# Design review: a minibinder against a bacterial GAF domain-containing protein

The target is a GAF domain-containing protein from Bacteria, and the binder is a 90-residue minibinder.

Target sequence: MISLSPTSITSRLPLGDFRARCQALCEALRTAHPQYDWIGLYWVDGDHLVLGPWTGDEPTEHTRIPIAQGICGAAVREDQTIIVDDVHSDPRYLSCFVSTRSEIVVPIYADGLVIGEIDIDGKNVKDFDASDQKFLEAIAEFIGREWPGRW

Starting binder sequence: MRRRYLAGLSEEEKRERLDAILDRFFPGRNVPFNLYGTKNAQANQVTRIAQRADLDDPEDREDFETMLEFLEEDAGFTDEELQDVRDRVF

The predicted pose of the binder on its target:
């Protein structure tokens, strides 16, 4: 379907602190994009990625992820968006949910440095493509501009 | 001489040194050095430091050269790869 622009989503976020706005952002993204089955924002904290706001049917068990491991870690290690068409064929995948089949992970930058990432699971193989990447990278830019230096 | 600056340090001690350099140039961001990163990702971080550094200032130059020492000795950068990083700065 026609995707909403990044600005149409970010401009409608409620007033509030960074945590509240990020939680609302996750929820708005999932509402606007049915294929975004689970969305979380992770923040870099030393050698780990630590889960902040999220939305989805179930919580994940992966609330602290070593940067050395997984698809989430790969986005930091490679300093780029990672799209995984089929997680079951990717040896980096840390199993979160039985129903997850695809994943996109988008770094969030402040001052050109990765401070976190957007992590989205899909229920179908190939739920994410270059248009999702472009859209989510714009969302990540918005988050990075508002980031207060810590979660 | 700068190579001696990191010599004898444990992996954890080197990490702390690099993180301190990042914190000096990006105070309040709490961004660690991308220790497990690809060469490109590590080079990008060093480039961000160099863009803020004044290489005529001895402290800034020492920090930049400390980063390059780590890339060479611990991250396995070749002379050509190190020169590419220097070229991004100039």
């Amino acid at each position: 379907m026609i995707s909403l622009s990044p600005t149409s989503i970010t401009s409608r976020l409620p007033l509030g602190d960074f945590r509240a706005r990020c939680q609302a952002l996750c929820e708005a993204l999932r509402t606007a994009h049915p294929q975004y089955d689970w969305i979380g924002l992770y923040w870099v904290d030393g050698d780990h990625l630590v889960l902040g706001p999220w939305t989805g049917d179930e919580p994940t068990e992966h609330t602290r992820i070593p940067i050395a491991q997984g698809i989430c870690g790969a986005a930091v290690r490679e300093d780029q968006t990672i799209i995984v068409d089929d997680v079951h064929s990717d040896p980096r995948y840390l199993s979160c949910f039985v129903s997850t089949r695809s994943e996109i992970v988008v770094p969030i930058y402040a001052d050109g440095l990765v401070i976190g990432e957007i992590d989205i699971d899909g229920k179908n193989v190939k739920d994410f493509d270059a248009s999702d990447q472009k859209f989510l990278e714009a969302i990540a830019e918005f988050i990075g501009r508002e980031w207060p230096g810590r979660w | 001489m700068r190579r001696r600056y990191l010599a004898g340090l444990s992996e954890e001690e080197k990490r702390e040194r690099l993180d301190a350099i990042l914190d000096r140039f990006f105070p309040g961001r709490n961004v660690p050095f991308n220790l497990y990163g690809t060469k490109n990702a590590q080079a990008n971080q060093v480039t961000r430091i160099a863009q803020r550094a004044d290489l005529d200032d001895p402290e800034d130059r020492e920090d930049f050269e400390t980063m390059l020492e780590f890339l060479e000795e611990d991250a396995g950068f070749t002379d050509e790869e190190l020169q590419d990083v220097r070229d991004r700065v100039f």

Every pose, contact and binding outcome here comes from structure prediction; none has been measured.

## Candidate 1: E11Y and V31L

Two mutations arrive together. Glu11, on the binder's first helix, has no lasting contact with the target. Val31, in the loop that follows, rests against the target's Leu113.

Predicted binding is stronger, and this candidate becomes the incumbent. Leu31 still covers the target's Leu113 and now also reaches Val44 and Ile115, while Tyr11 touches nothing steadily. The larger hydrophobic side chain at 31 probably suits this greasy patch better, but the two mutations are not separated, so the gain cannot be assigned to either.

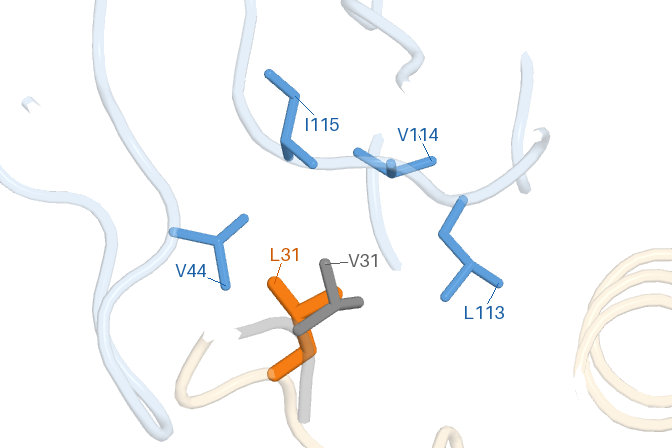
V31L in close-up, with the old side chain in gray, the new one in orange and the target's Val44, Leu113, Val114 and Ile115 in blue. These views use one predicted model apiece and draw its polar contacts as dashes; a bond that most other predictions lack is treated as absent in the text.

## Candidate 2: F26V, R29F and Q45I

In the incumbent, the binder's Phe26 lies against the target's Leu113. Arg29 forms a salt bridge with the target's Asp111 and stacks against Trp147. Gln45, on the second helix, only grazes Leu113.

The trio is expected to reduce affinity by a large margin, and the incumbent stays. Val26 and Phe29 both contact Leu113, and Ile45 still only grazes it. The binder shifts on the target, and Asn30 gives up its hydrogen bond to Asp45. One likely cost is the charge pairing with Asp111, which phenylalanine cannot provide, though the three mutations are not told apart.

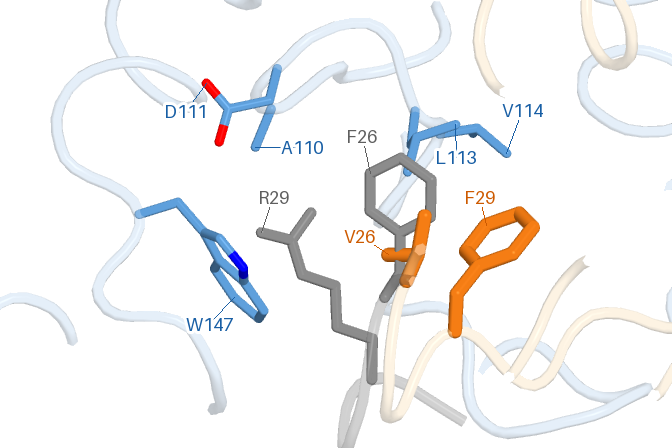
F26V and R29F in close-up, with the target's Ala110, Asp111, Leu113, Val114 and Trp147.

## Candidate 3: L31N

This single mutation returns to the binder's loop position 31, where the incumbent's Leu31 covers the target's Val44, Leu113 and Ile115.

Predicted binding is weaker, and the incumbent is kept. Asn31 gains a hydrogen bond from its side chain to the backbone of the target's Val114, but loses all three hydrophobic contacts. Nearby, Arg29 loses Trp147, Pro32 loses Val44 and Arg48 loses Leu113. A polar side chain seems a poor match for a patch lined with valine, leucine and isoleucine, and one new hydrogen bond does not appear to make up for it.

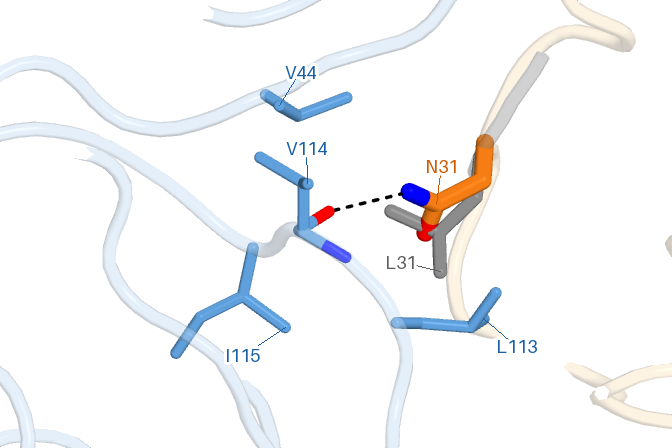
L31N in close-up, with the target's Val44, Leu113, Val114 and Ile115.

## Candidate 4: F26L

Here the binder's Phe26, which sits against the target's Leu113, is replaced by another hydrophobic residue.

Predicted binding is far weaker, so the incumbent stands. Leu26 still meets Leu113, and no other contact changes. Leucine is smaller and lacks the aromatic ring, which may matter here, but the contacts alone do not explain so large a drop.

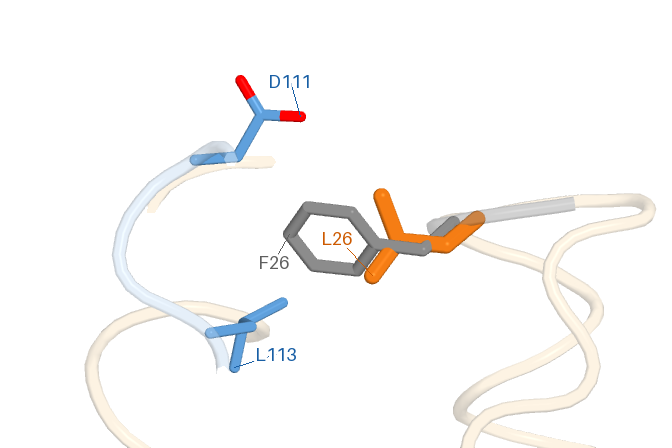
F26L in close-up, with the target's Asp111 and Leu113.

## Candidate 5: A41K

Ala41 lies on the binder's second helix, close against the target's acidic pair, Glu78 and Asp79. The mutation puts a long, positively charged side chain there.

It is expected to reduce affinity severely, and the incumbent remains. The model finds no pose it can trust, so there are no new contacts to read. Opposite charges should attract, so charge does not account for the result; the added bulk is a likelier problem.

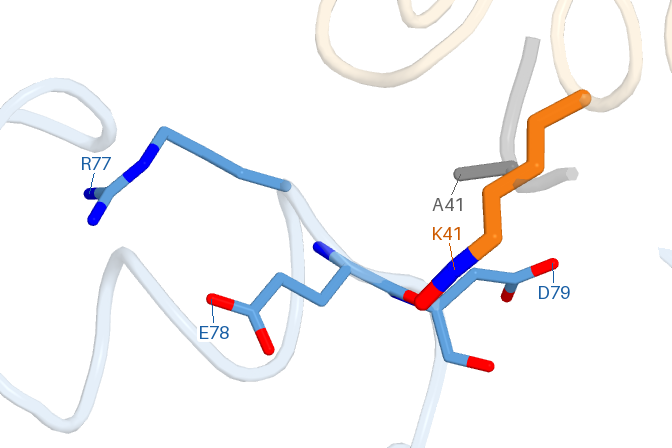
A41K in close-up, with the target's Arg77, Glu78 and Asp79.

## Candidate 6: F26K

Position 26 of the binder changes again, this time from the phenylalanine resting on the target's Leu113 to a charged lysine.

Predicted binding drops sharply, and the incumbent holds its place. Lys26 makes no steady contact. Other residues rearrange: Arg48 gains a salt bridge with the target's Asp79 but leaves Leu113, and Thr38 loses its packing against Glu78. A charged side chain is a poor partner for Leu113, and the new salt bridge does not seem to compensate.

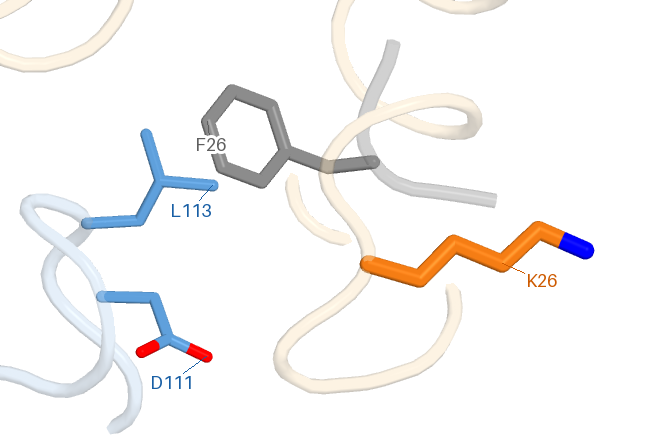
F26K in close-up, with the target's Asp111 and Leu113.

## Candidate 7: N44R and R48D

Both mutations fall on the binder's second helix. Asn44 hydrogen-bonds to the target's Asp79, and Arg48 lies along Gly112 and Leu113.

This pair is expected to reduce affinity greatly, leaving the incumbent unchanged. No reliable pose emerges. Aspartate is much shorter than arginine and probably cannot cover Gly112 and Leu113 in the same way, but the result does not show which mutation does the harm.

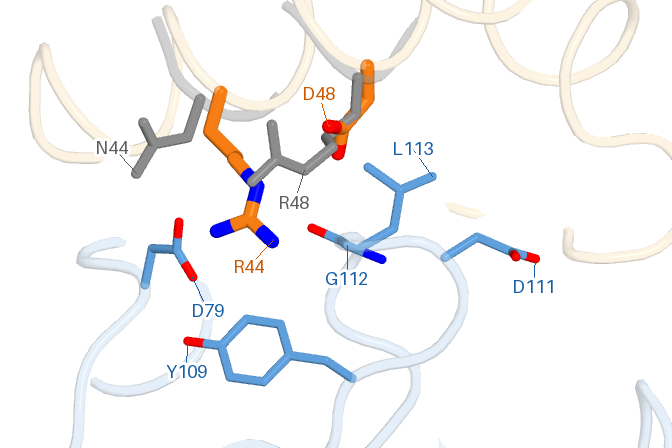
N44R and R48D laid onto the incumbent's pose, with the target's Asp79, Tyr109, Asp111, Gly112 and Leu113.

## Candidate 8: R61L

Arg61 is on the binder's third helix and has no steady contact with the target.

Predicted binding is stronger, and R61L joins the incumbent. Leu61 does not touch the target either, and no interface contact changes. The contacts therefore offer no explanation; any benefit may come from within the binder itself, which remains a guess.

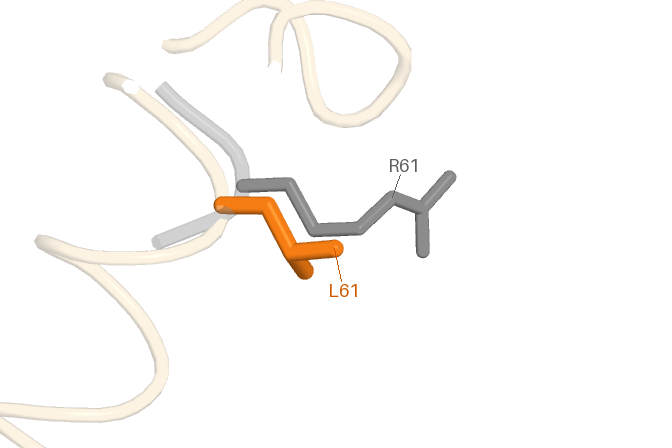
R61L in close-up, with no target residue near enough to be drawn.

## Candidate 9: A41D

The binder's Ala41, still tucked against the target's Glu78 and Asp79, is exchanged for an acidic residue.

Predicted binding is far weaker, and the incumbent carries on. Again the model offers no dependable pose. Aspartate brings negative charge towards two acidic residues, which should repel. Since lysine also fails here, charge cannot be the whole story: both replacements are larger and more polar than alanine.

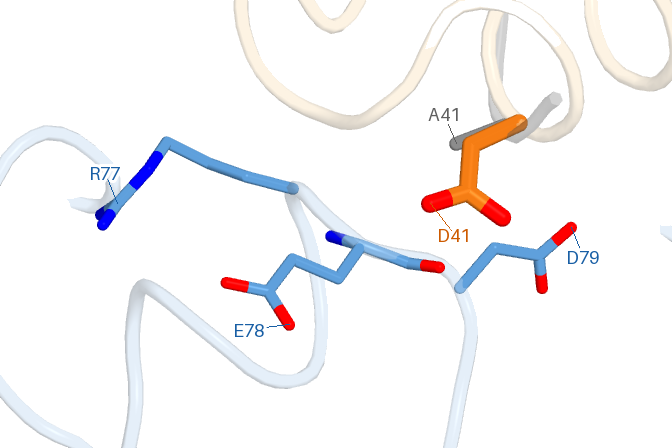
A41D laid onto the incumbent's pose, with the target's Arg77, Glu78 and Asp79.

## Candidate 10: R29Y, N30Y and A41N

Three binder positions change. Arg29 pairs with the target's Asp111 and rests on Trp147. Asn30 hydrogen-bonds to Asp45 and pairs backbone to backbone with Gly46. Ala41 sits against Glu78 and Asp79.

The combination is expected to reduce affinity by a wide margin, so the incumbent is retained. Its binding pose cannot be resolved with confidence. Tyrosine carries no positive charge to pair with Asp111, and asparagine is larger and more polar than alanine at 41; either could contribute, and the data do not separate them.

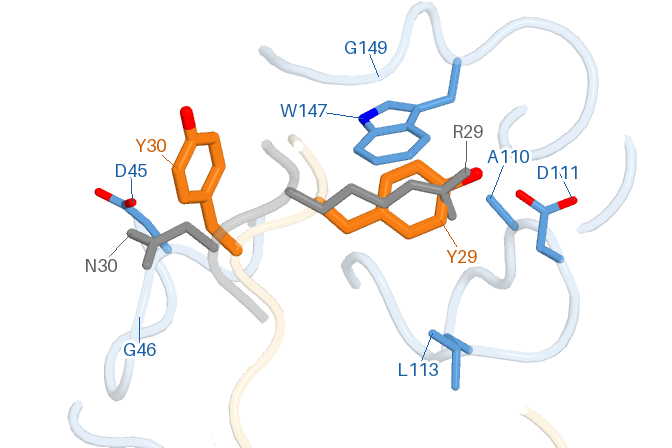
R29Y and N30Y laid onto the incumbent's pose, with the target's Asp45, Gly46, Ala110, Asp111, Leu113, Trp147 and Gly149.

## Candidate 11: R4G and N30G

Arg4, near the start of the binder, has no steady target contact. Asn30 holds the target's Asp45 through a hydrogen bond and Gly46 through backbone pairing.

Predicted binding is much weaker, and the incumbent stays. Gly30 keeps the backbone pairing with Gly46 but, having no side chain, loses Asp45. Pro32 also leaves Ile67, while Tyr36 picks up Ala68 and Arg77. The missing hydrogen bond is a plausible cost, though R4G is a second change.

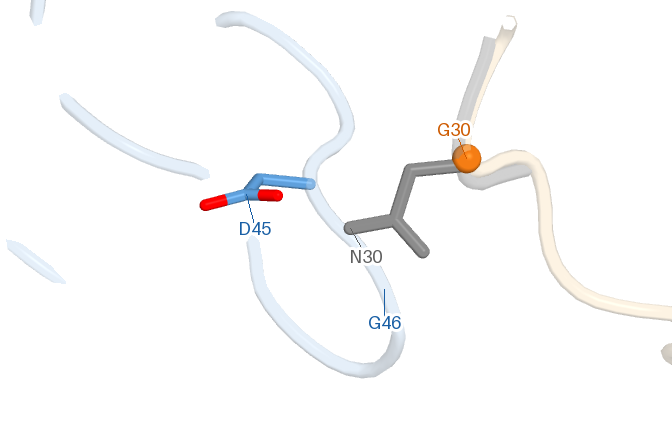
N30G in close-up, with the target's Asp45 and Gly46.

## Candidate 12: L22F, F26M and N34A

The binder's Leu22, on the first helix, just reaches the target's Leu113, and Phe26 rests on that same residue. Asn34 hydrogen-bonds through its side chain to the backbone of Arg77 and packs against it.

Together these mutations are expected to reduce affinity strongly, and the incumbent is unchanged. The prediction gives no trustworthy pose. Methionine lacks phenylalanine's aromatic ring, and alanine cannot make asparagine's side-chain hydrogen bond; both are possible causes, neither isolated.

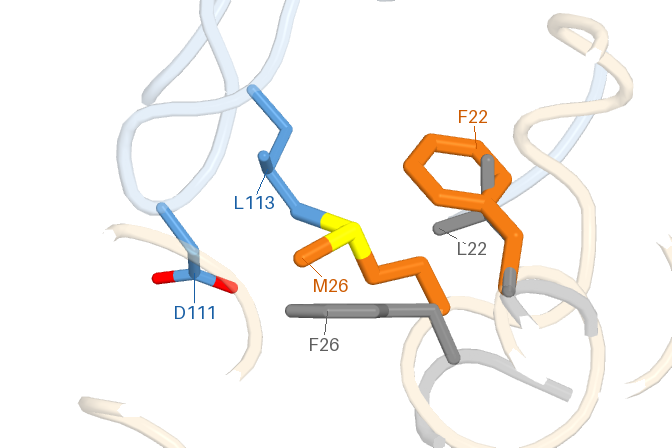
L22F and F26M in close-up, with the target's Asp111 and Leu113.

## Candidate 13: N30G

This is the glycine mutation at binder position 30 by itself, again replacing the asparagine that bonds to the target's Asp45 and pairs with Gly46.

Predicted binding is far weaker, and the incumbent remains. The backbone pairing survives, while the Asp45 hydrogen bond and Pro32's contact with Ile67 disappear. N30G is thus enough to cause a large predicted loss in this background, probably in part through the lost polar contact.

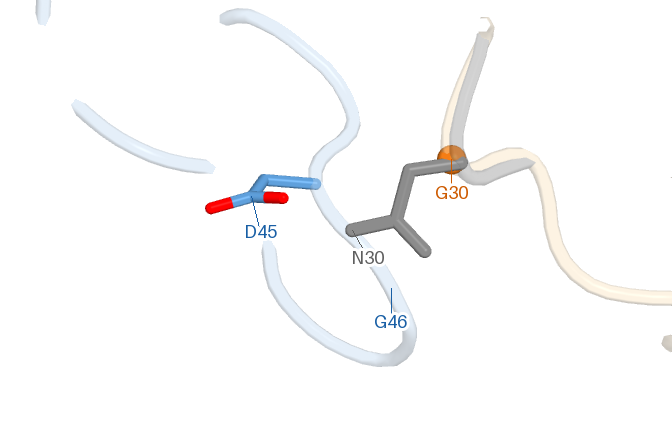
N30G on its own in close-up, with the target's Asp45 and Gly46.

## Candidate 14: N30G, Y36L and G37A

N30G appears once more, now with two neighbors in the binder's loop. Asn30 has the contacts already described, while Tyr36 and Gly37 each only brush the target's Arg77.

Predicted binding is stronger, and all three mutations enter the incumbent. Leu36 settles against Asp47, Ile67 and Ala68. Tyr11 now hydrogen-bonds to Asp47, and Arg15 reaches Gly46. In exchange, Gly30 keeps only slight contact, with Trp147 and Gly149, and Leu31 leaves Val44 and Ile115. Leucine's hydrophobic fit beside Ile67 and Ala68 may help, but Y36L and G37A are never tried apart. What is clear is that N30G's effect depends on its company.

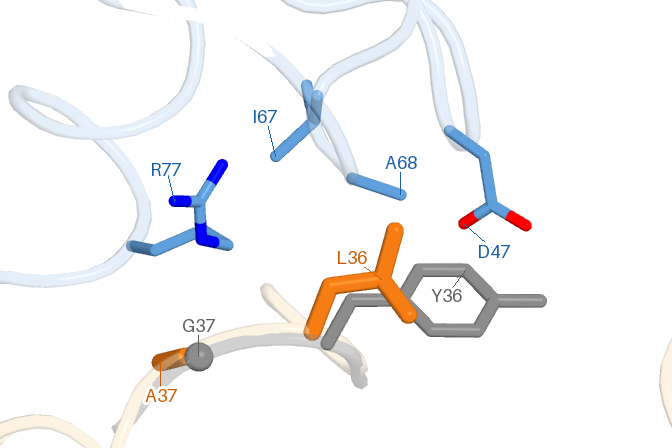
Y36L and G37A, with the old binder laid onto the new pose and the target's Asp47, Ile67, Ala68 and Arg77.

## Candidate 15: Y11Q, L36D and R48L

These mutations alter three contacting binder residues: Tyr11, bonded to the target's Asp47; Leu36, against Asp47, Ile67 and Ala68; and Arg48, along Gly112 and Leu113.

The set is expected to reduce affinity heavily, and the incumbent is kept. No credible pose results. Aspartate at 36 would put negative charge near Asp47 and a polar group beside hydrophobic residues, a likely though unisolated source of trouble.

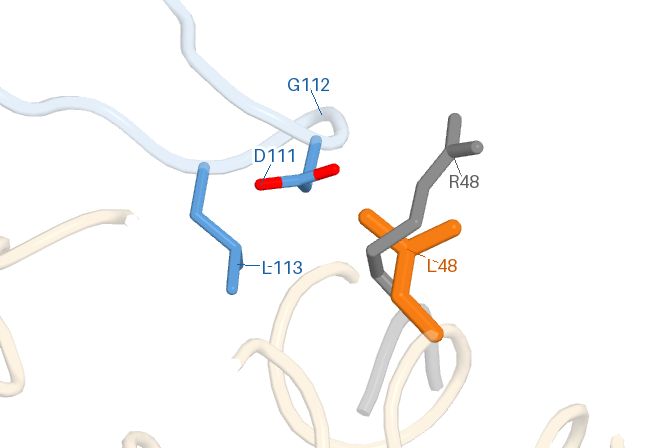
R48L laid onto the incumbent's pose, with the target's Asp111, Gly112 and Leu113.

## Candidate 16: R29E and N34D

Arg29 of the binder forms a salt bridge with the target's Asp111 and hydrogen-bonds to Trp147 through both its side chain and its backbone. Asn34's side chain hydrogen-bonds to the backbone of Val76.

Predicted binding is much weaker, and the incumbent stands. The model cannot place this version convincingly. Glutamate would set negative charge against Asp111, where arginine had paired with it, so repulsion is a reasonable inference, with N34D's share unknown.

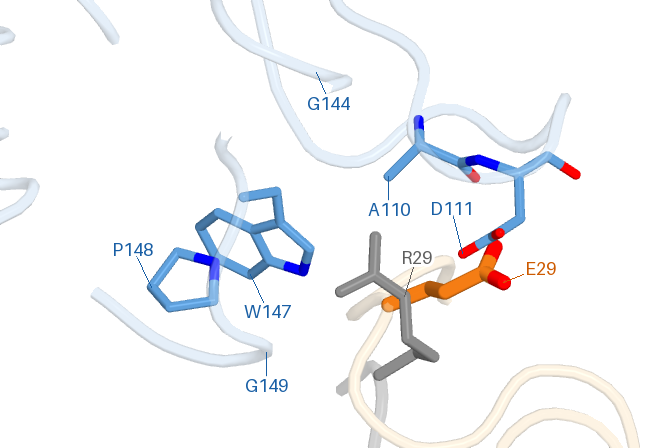
R29E laid onto the incumbent's pose, with the target's Ala110, Asp111, Gly144, Trp147, Pro148 and Gly149.

## The final design

The best design overall is candidate 14, which carries E11Y, N30G, V31L, Y36L, G37A and R61L. Its predicted binding is far stronger than the starting design's, and its modelled interface is confident.

Final binder sequence: MRRRYLAGLSYEEKRERLDAILDRFFPGRGLPFNLLATKNAQANQVTRIAQRADLDDPEDLEDFETMLEFLEEDAGFTDEELQDVRDRVF

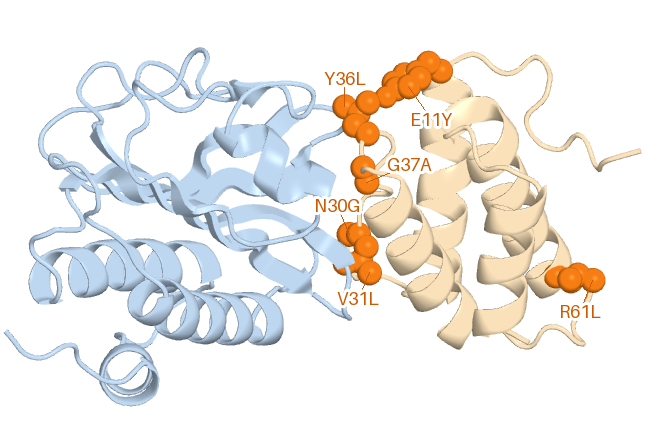
The whole final complex, with the target in pale blue, the binder in pale orange and the side chains that differ from the start as orange spheres.

## What this target wants from a binder

The predictions favor a hydrophobic center around the target's Leu113. Phenylalanine belongs at binder position 26: leucine and lysine each fail there alone, and valine and methionine fail in company. At 31, leucine is clearly preferred to asparagine, and its advantage over valine is likely but was seen only alongside E11Y.

Around that center, charge and polarity matter. Arginine at 29 pairs with Asp111, and every set that replaces it does far worse, though never as a lone change. Arginine at 48, and asparagine at 34 and 44, are also best kept, with the same caution. At 41, alanine is favored; the larger, polar lysine and aspartate each fail alone.

At the edge, leucine at 36 beside Ile67 and Ala68, with tyrosine at 11 bonded to Asp47, accompanies the last gain. Glycine at 30 is acceptable only in that setting, since alone it is costly. R61L helps for reasons the contacts do not show.

Above all, avoid acidic side chains facing Asp47, Glu78, Asp79 or Asp111, polar residues against the Leu113 patch, and bulk at position 41.